User: My target is the bacterial circadian clock protein KaiB: MSAAAKTEKKTSSKSPAKNRKALSKPAKGEPAGEIWELKLYVAGQTPKSVTAFNNLKNLCEEHLKGIYKIEVIDLLKNPQLAKGDQILALPTLVRKLPVPIRKIIGDLSNTERVLVGLDLRVGK

My starting design is a 63-residue minibinder: PSELEKLYEELLKEAEDDEERAEITAAYYAIKDGVTAEEIREHYKEHPEQNYEYGERLIKLLN

A model of the two together, with the target as the first chain:
Amino acid sequence: MSAAAKTEKKTSSKSPAKNRKALSKPAKGEPAGEIWELKLYVAGQTPKSVTAFNNLKNLCEEHLKGIYKIEVIDLLKNPQLAKGDQILALPTLVRKLPVPIRKIIGDLSNTERVLVGLDLRVGK
Amino acid sequence: PSELEKLYEELLKEAEDDEERAEITAAYYAIKDGVTAEEIREHYKEHPEQNYEYGERLIKLLN
């Protein structure tokens, strides 16, 4: 242990501080260790719903591989599950995590708009 | 039943398919959660292909 740093009461310190590189937030754009929670609201098994899911899955596999969950919510089967998310159209993608919440309406076919809307790409 | 609930039941009976029924139901819950007529109008302005007749009836009831 570096004695000099300890003499200033470093012993009050935290756990082993090897790489204190900037607990100041890395600017990676994704929180470390968090799983993205995505809800896709649909109205049954329509072509739009299938297209939206396929587009979402492909985007997540390319940009969020290993760090996402997709929940498909069919409002024909469980209409009460729309409460709280203020859904006005179907299909609608809602990102619950990470905050803030984002909503994207449609079949998600415009990949660039979806990436921007999910904060995975900076809008140019 | 409230005027909103009456209109909701009428819209469900008039819906032609399950997709329309689900969209009407989602809008009904959104209104119960406090979405206003102005917010619905903004939604249709941004998404004109979703400006269905039932949406106009919901807006009219809320005003």

How does it sit on the target?

Reply: Binder helix 2 supplies most of the interface, lying against KaiB's Ala43, Leu75, Leu76, Pro79 and Leu90, while binder Glu19 pairs with KaiB's Lys48. Helix 3 and the following loop reach KaiB's Leu88 and Ile105. All structures and binding effects discussed here are computed, not measured.

User: Binder Gln50 grazes KaiB's Ala89 and Ile105. Is binding preserved in the Gln50Tyr variant?

Reply: No, predicted binding is reduced. The tyrosine finds no lasting contact and the binder shifts, suggesting that this loop accommodates a ring poorly.

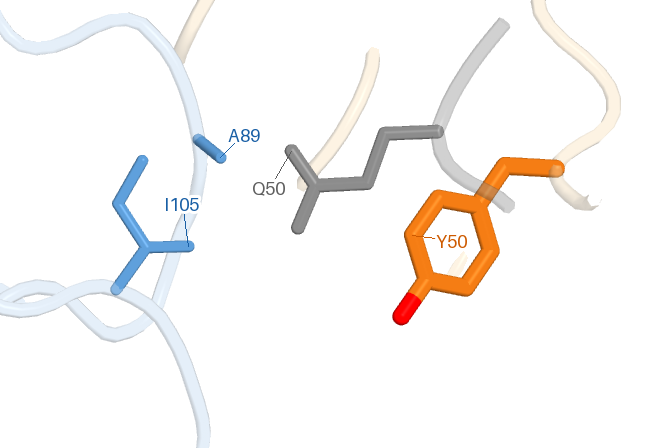
Gln50Tyr beside KaiB's Ala89 and Ile105, with the old side chain gray, the new one orange and target residues blue. Throughout, dashed lines are the polar contacts of just the one model drawn; the text follows the consensus of the predictions, so the two can differ.

User: Binder Asp18 rests against KaiB's Leu76. Describe how Asp18Trp binds compared with the running best, still the starting design.

Reply: It is predicted to bind far more weakly. No reliable placement emerges, so contacts cannot explain the loss.

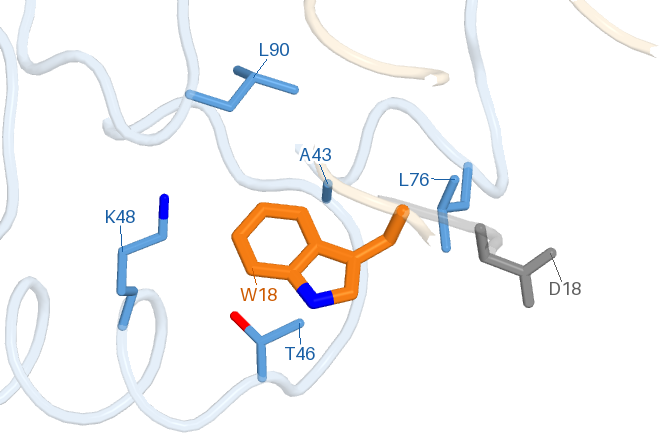
Asp18Trp overlaid on the earlier pose, with KaiB's Ala43, Thr46, Lys48, Leu76 and Leu90.

User: Binder Glu23 touches KaiB's Leu90. Can Glu23Tyr be regarded as beneficial?

Reply: No, it is predicted to be detrimental. The binding geometry becomes uncertain; perhaps the ring is awkward beside that target loop.

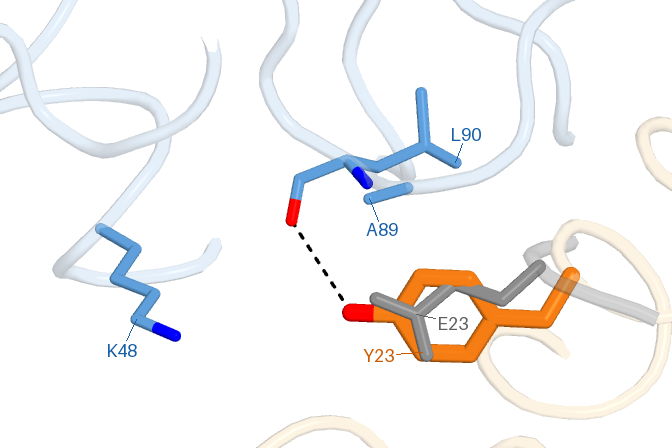
Glu23Tyr with KaiB's Lys48, Ala89 and Leu90.

User: Binder His43, in helix 3, meets KaiB's Leu88. Is binding preserved with His43Phe?

Reply: Preserved and improved, in the prediction. Phenylalanine keeps that contact and adds KaiB's Ala89 and Ile105, probably because a nonpolar ring suits this hydrophobic patch better than polar imidazole. This becomes the running best.

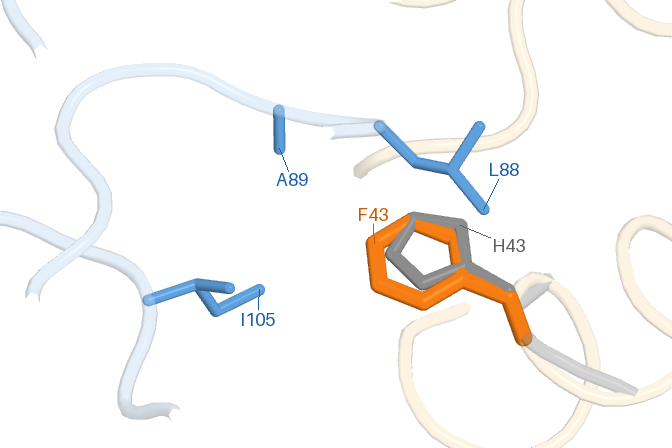
His43Phe in the new pose, with KaiB's Leu88, Ala89 and Ile105.

User: Binder Gln50 now leans on KaiB's Ala89. How does Gln50Trp compare with the running best?

Reply: Its modelled binding is weaker. Tryptophan reaches KaiB's Ala89, Leu90, Ile105 and Gly106, but helix 2 loses contacts with KaiB's Leu76 and Pro79. The local gain seems to come at the expense of packing elsewhere.

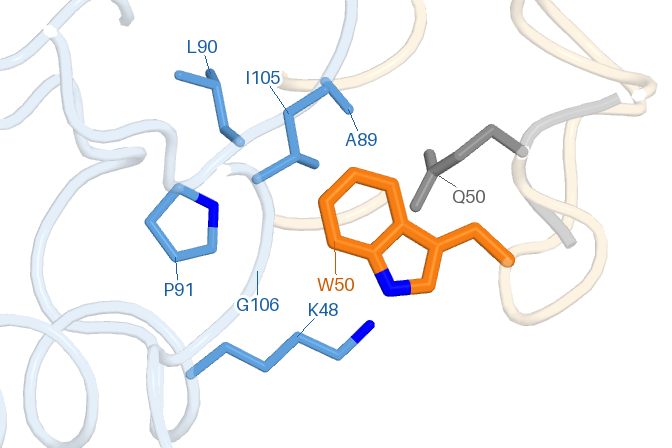
Gln50Trp with KaiB's Ala89, Leu90, Ile105 and Gly106.

User: Binder Ile40, in helix 3, contacts KaiB's Leu88. Is Ile40Trp beneficial?

Reply: No, it is computed to be detrimental. The larger residue gains no new partner, and binder Glu23 loses a hydrogen bond to KaiB's Leu90 backbone, possibly because the bulk disturbs the fit.

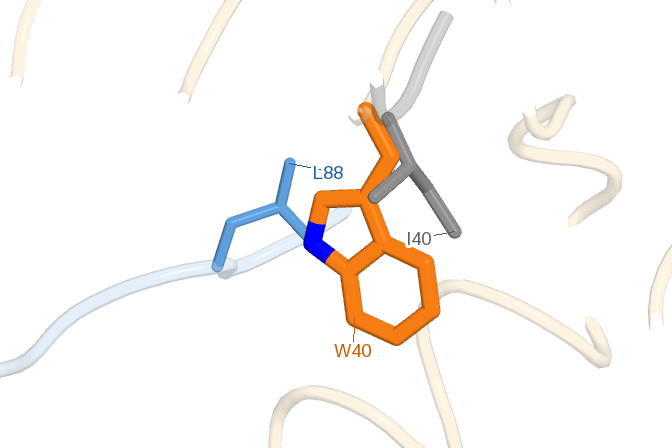
Ile40Trp beside KaiB's Leu88.

User: Binder Phe43 covers KaiB's Leu88, Ala89 and Ile105. Does Phe43Ile preserve binding?

Reply: No, predicted binding falls sharply, with no dependable pose. Hydrophobicity alone appears insufficient here; the ring's reach and flat shape may matter.

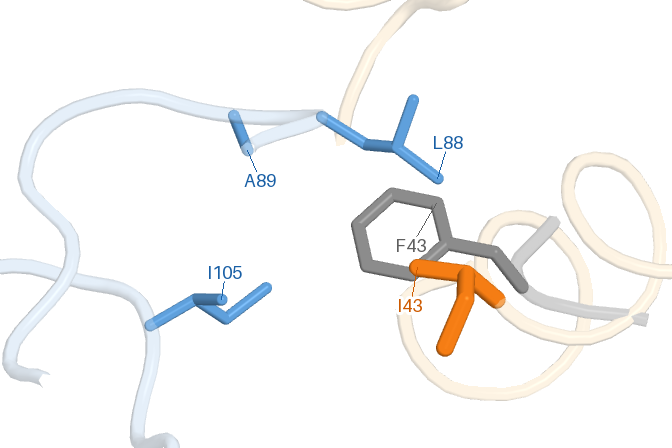
Phe43Ile overlaid on the earlier pose, with KaiB's Leu88, Ala89 and Ile105.

User: Binder Ala26 touches KaiB's Ile87, while binder Asp33 meets KaiB's Lys83 and hydrogen-bonds to its Gly84 backbone. Describe how Ala26Met/Asp33Glu/Phe43Asn binds.

Reply: Far more weakly than the running best, by prediction. Methionine spreads over KaiB's Leu75, Ile87, Leu88 and Leu90, and glutamate keeps the aspartate's contacts, but asparagine retains only KaiB's Leu88. Losing the ring plausibly contributes, though this round cannot separate the substitutions.

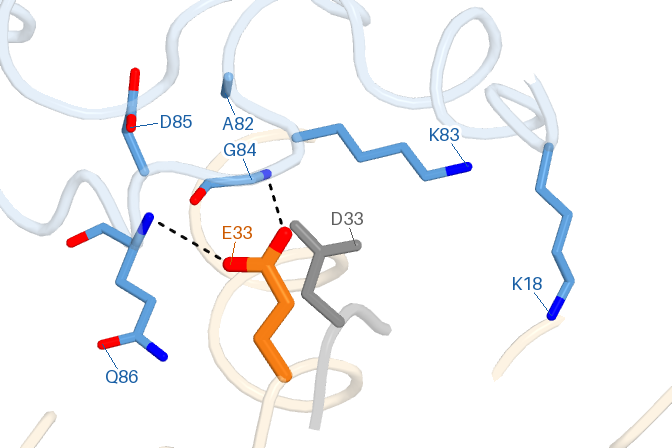
Asp33Glu with KaiB's Lys83, Gly84 and Gln86.

User: Binder Asp18 touches KaiB's Leu76, Glu23 its Ala89 and Leu90, and Phe43 its Leu88 patch. Is Asp18Ile/Glu23Gly/Phe43Met beneficial?

Reply: No, it is predicted to be strongly detrimental, and the binder cannot be placed reliably. Glycine may destabilize helix 2, but no single substitution can be blamed.

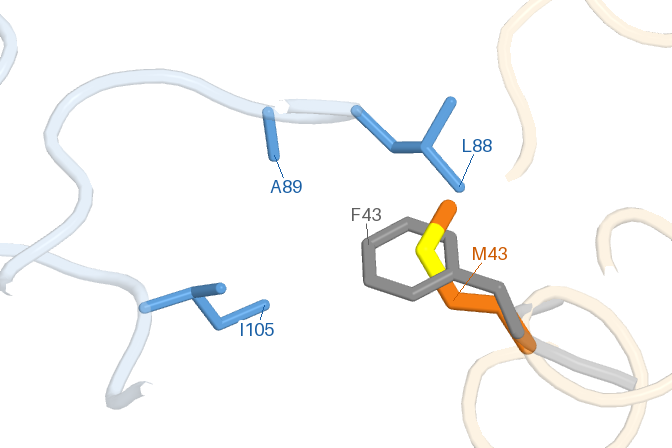
Phe43Met overlaid on the earlier pose, with KaiB's Leu88, Ala89 and Ile105.

User: Binder Asp33 meets KaiB's Lys83 and Gly84, and Gln50 its Ala89, while binder Leu58 in helix 4 has no stable target partner. Is binding preserved with Asp33Gln/Gln50Tyr/Leu58Phe?

Reply: No, computed binding is greatly reduced. Glutamine keeps the aspartate's contacts, tyrosine adds KaiB's Ile105, and phenylalanine stays unengaged. Binder Glu23 loses its hydrogen bond, but the contacts hardly explain so large a drop.

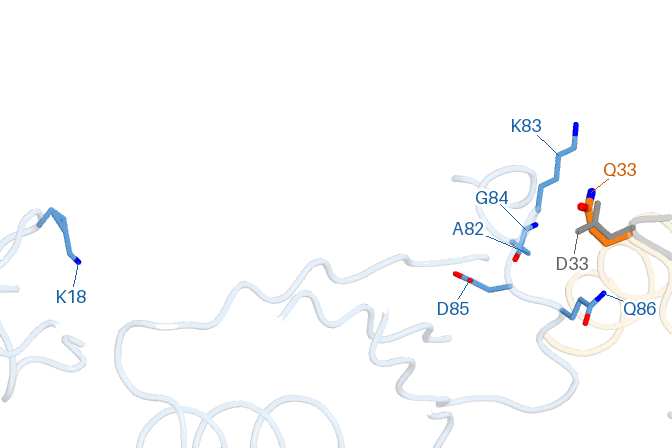
Asp33Gln with KaiB's Lys83, Gly84 and Gln86.

User: How does Asp33Arg alone, at that contact with KaiB's Lys83 and Gly84, compare with the running best?

Reply: It is expected to bind much more weakly, and its pose is unresolved. A positive charge beside the target lysine may be repelled.

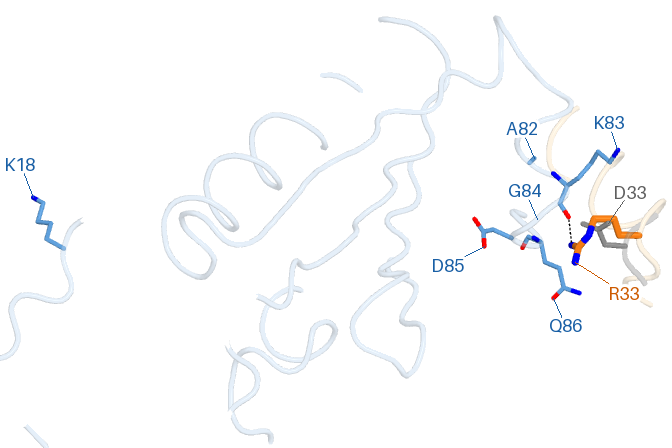
Asp33Arg with KaiB's Lys83, Gly84 and Asp85.

User: Binder His47, in a loop, lies against KaiB's Ile105. Can His47Val be considered beneficial?

Reply: No, the predicted harm is large. No trustworthy arrangement appears; valine may be too short to replace the ring's contact.

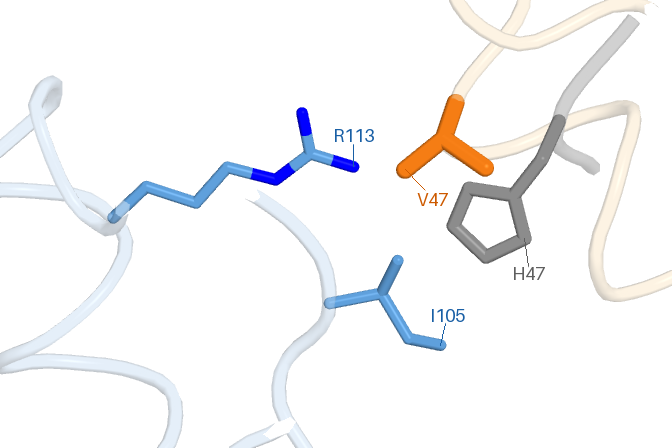
His47Val with KaiB's Ile105 and Arg113.

User: Binder Asp18 still sits against KaiB's Leu76. Is binding preserved with Asp18Tyr?

Reply: Yes, and predicted to improve. Tyrosine instead meets KaiB's Thr46 and Pro47, and the pose shifts, bringing binder Thr25 onto KaiB's Ala43, Leu76 and Leu90 while binder Glu23 disengages. Since tryptophan fares badly here in the starting design, the gain probably reflects tyrosine's particular fit more than aromatic bulk. The running best now carries Asp18Tyr/His43Phe.

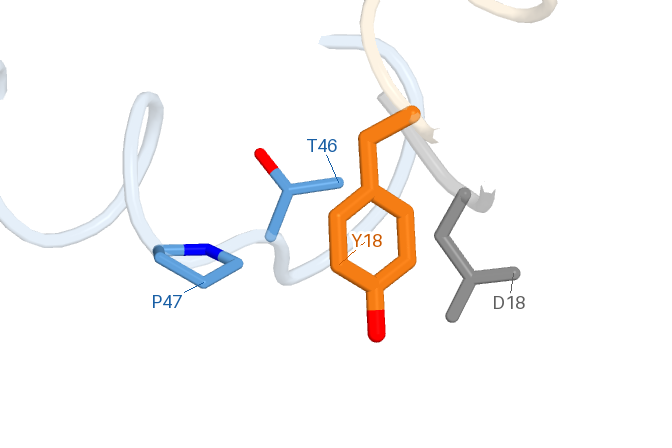
Asp18Tyr in the new pose, with KaiB's Thr46 and Pro47.

User: Binder Glu23 now lacks a steady partner. Describe how Glu23Leu binds.

Reply: Much more weakly than the running best, as modelled. Leucine reaches KaiB's Ala89 and Leu90, but the binder moves and its Tyr18 leaves KaiB's Thr46 and Pro47. The new contact may compete with the more favorable arrangement.

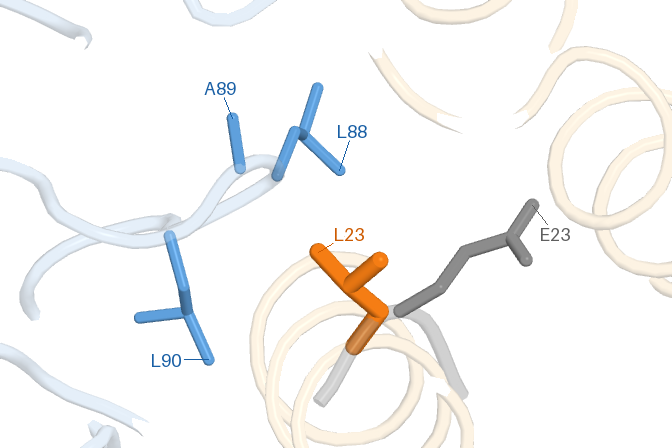
Glu23Leu in the new pose, with KaiB's Leu88, Ala89 and Leu90.

User: Binder Glu19 forms a salt bridge with KaiB's Lys48, Glu39 brushes its Gln86, and Gln50 touches its Ala89. Is Glu19Trp/Glu39Leu/Gln50Tyr beneficial?

Reply: No, it is computed to be highly detrimental, leaving no credible pose. Removing the salt bridge is one possible cause, entangled with the other changes.

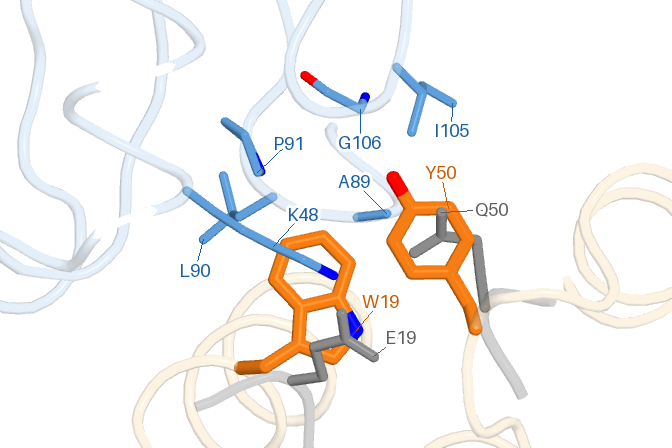
Gln50Tyr and Glu19Trp with KaiB's Lys48, Ala89, Leu90 and Ile105.

User: Does Glu19Arg, changing only the partner of KaiB's Lys48, preserve binding?

Reply: No, predicted binding drops steeply and the placement is uncertain. Reversing the charge likely turns attraction into repulsion.

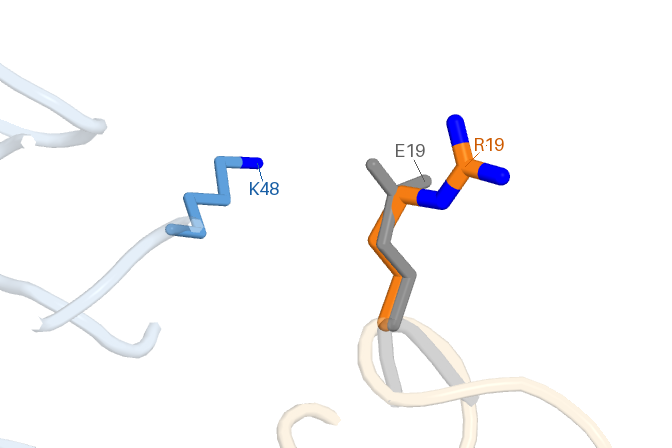
Glu19Arg overlaid on the earlier pose, with KaiB's Lys48.

User: Along binder helix 2, Ala22 touches KaiB's Leu90, Thr25 its Ala43, Leu76 and Leu90, and Tyr29 its Leu75 and Pro79. How does Ala22His/Thr25Ile/Tyr29Trp compare with the running best?

Reply: It is predicted to bind far more tightly. Histidine nestles against KaiB's Thr46 and Leu90, hydrogen-bonding to the threonine and to the leucine's backbone. Isoleucine keeps the old contacts and adds KaiB's Leu75, while tryptophan rests on its Pro79. Binder Tyr18 also gains KaiB's Lys48. Polar anchoring beside fuller hydrophobic packing probably helps, although this round isolates no substitution. All three join the running best.

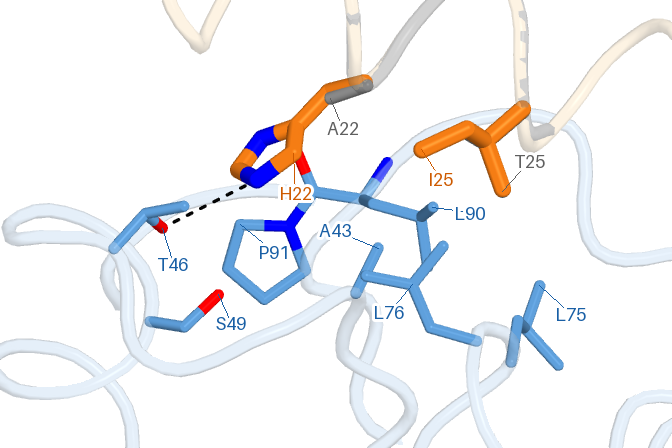
Thr25Ile and Ala22His with KaiB's Ala43, Thr46, Leu75, Leu76 and Leu90.

User: Binder His22 now bridges KaiB's Thr46 and Leu90. Can His22Thr be regarded as beneficial?

Reply: No, it is predicted to be very detrimental. Threonine touches only KaiB's Leu90, both hydrogen bonds vanish, and binder Tyr18 loses KaiB's Pro47. A shorter polar side chain apparently cannot span the gap.

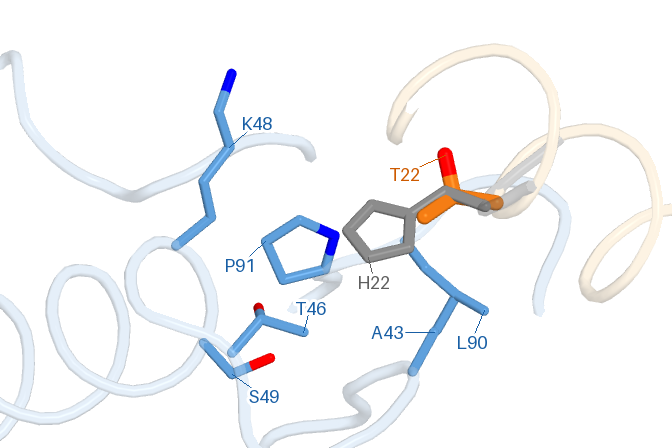
His22Thr with KaiB's Thr46, Ser49 and Leu90.

User: Binder Asp33 still contacts KaiB's Lys83. Is binding preserved with Asp33His?

Reply: No, expected binding is much reduced, without a settled pose. Together with the arginine result, this suggests that a negative charge suits the spot.

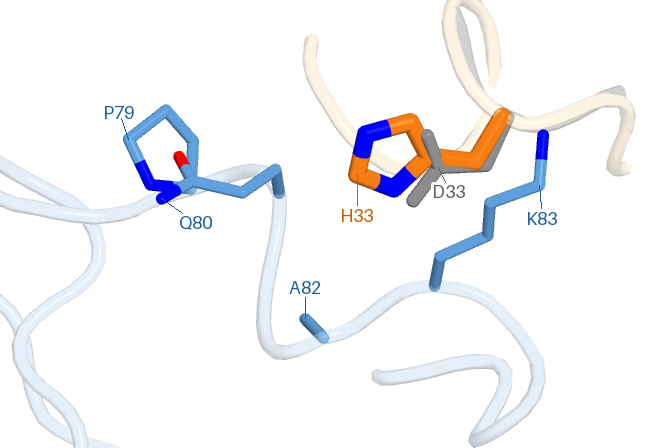
Asp33His overlaid on the earlier pose, with KaiB's Pro79, Gln80, Ala82 and Lys83.

User: Which design is best overall?

Reply: The one carrying Asp18Tyr/Ala22His/Thr25Ile/Tyr29Trp/His43Phe, which has a confidently modelled interface and is predicted to bind far better than the start: PSELEKLYEELLKEAEDYEERHEIIAAYWAIKDGVTAEEIREFYKEHPEQNYEYGERLIKLLN

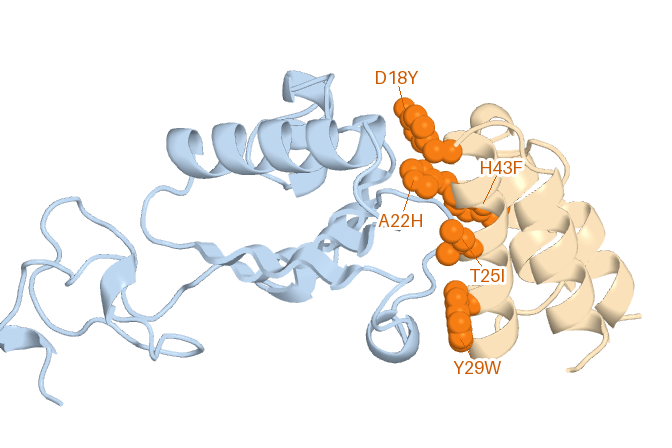
The final complex, with KaiB pale blue, the binder pale orange and side chains that differ from the start as orange spheres.

User: What does this target want from a binder?

Reply: The predictions favor a helix combining polar anchors with close hydrophobic packing. Binder Tyr18 lies over KaiB's Thr46, Pro47 and Lys48, and binder His22 hydrogen-bonds to KaiB's Thr46 and Leu90 backbone. Binder Ile25 and Trp29 cover the neighboring leucines and proline, though their individual contributions are untested. The acidic binder residues Glu19 and Asp33 are favored opposite KaiB's Lys48 and Lys83. Beyond that helix, binder Phe43 supplies a nonpolar ring for KaiB's Leu88, Ala89 and Ile105, with binder His47 alongside.

The predictions disfavor arginine at binder position 19, arginine or histidine at 33, short branched replacements at 22, 43 and 47, tryptophan at 18 or 40, tyrosine or leucine at 23, and large aromatics at 50. Extra contacts appear useful only when they suit the way the whole binder sits.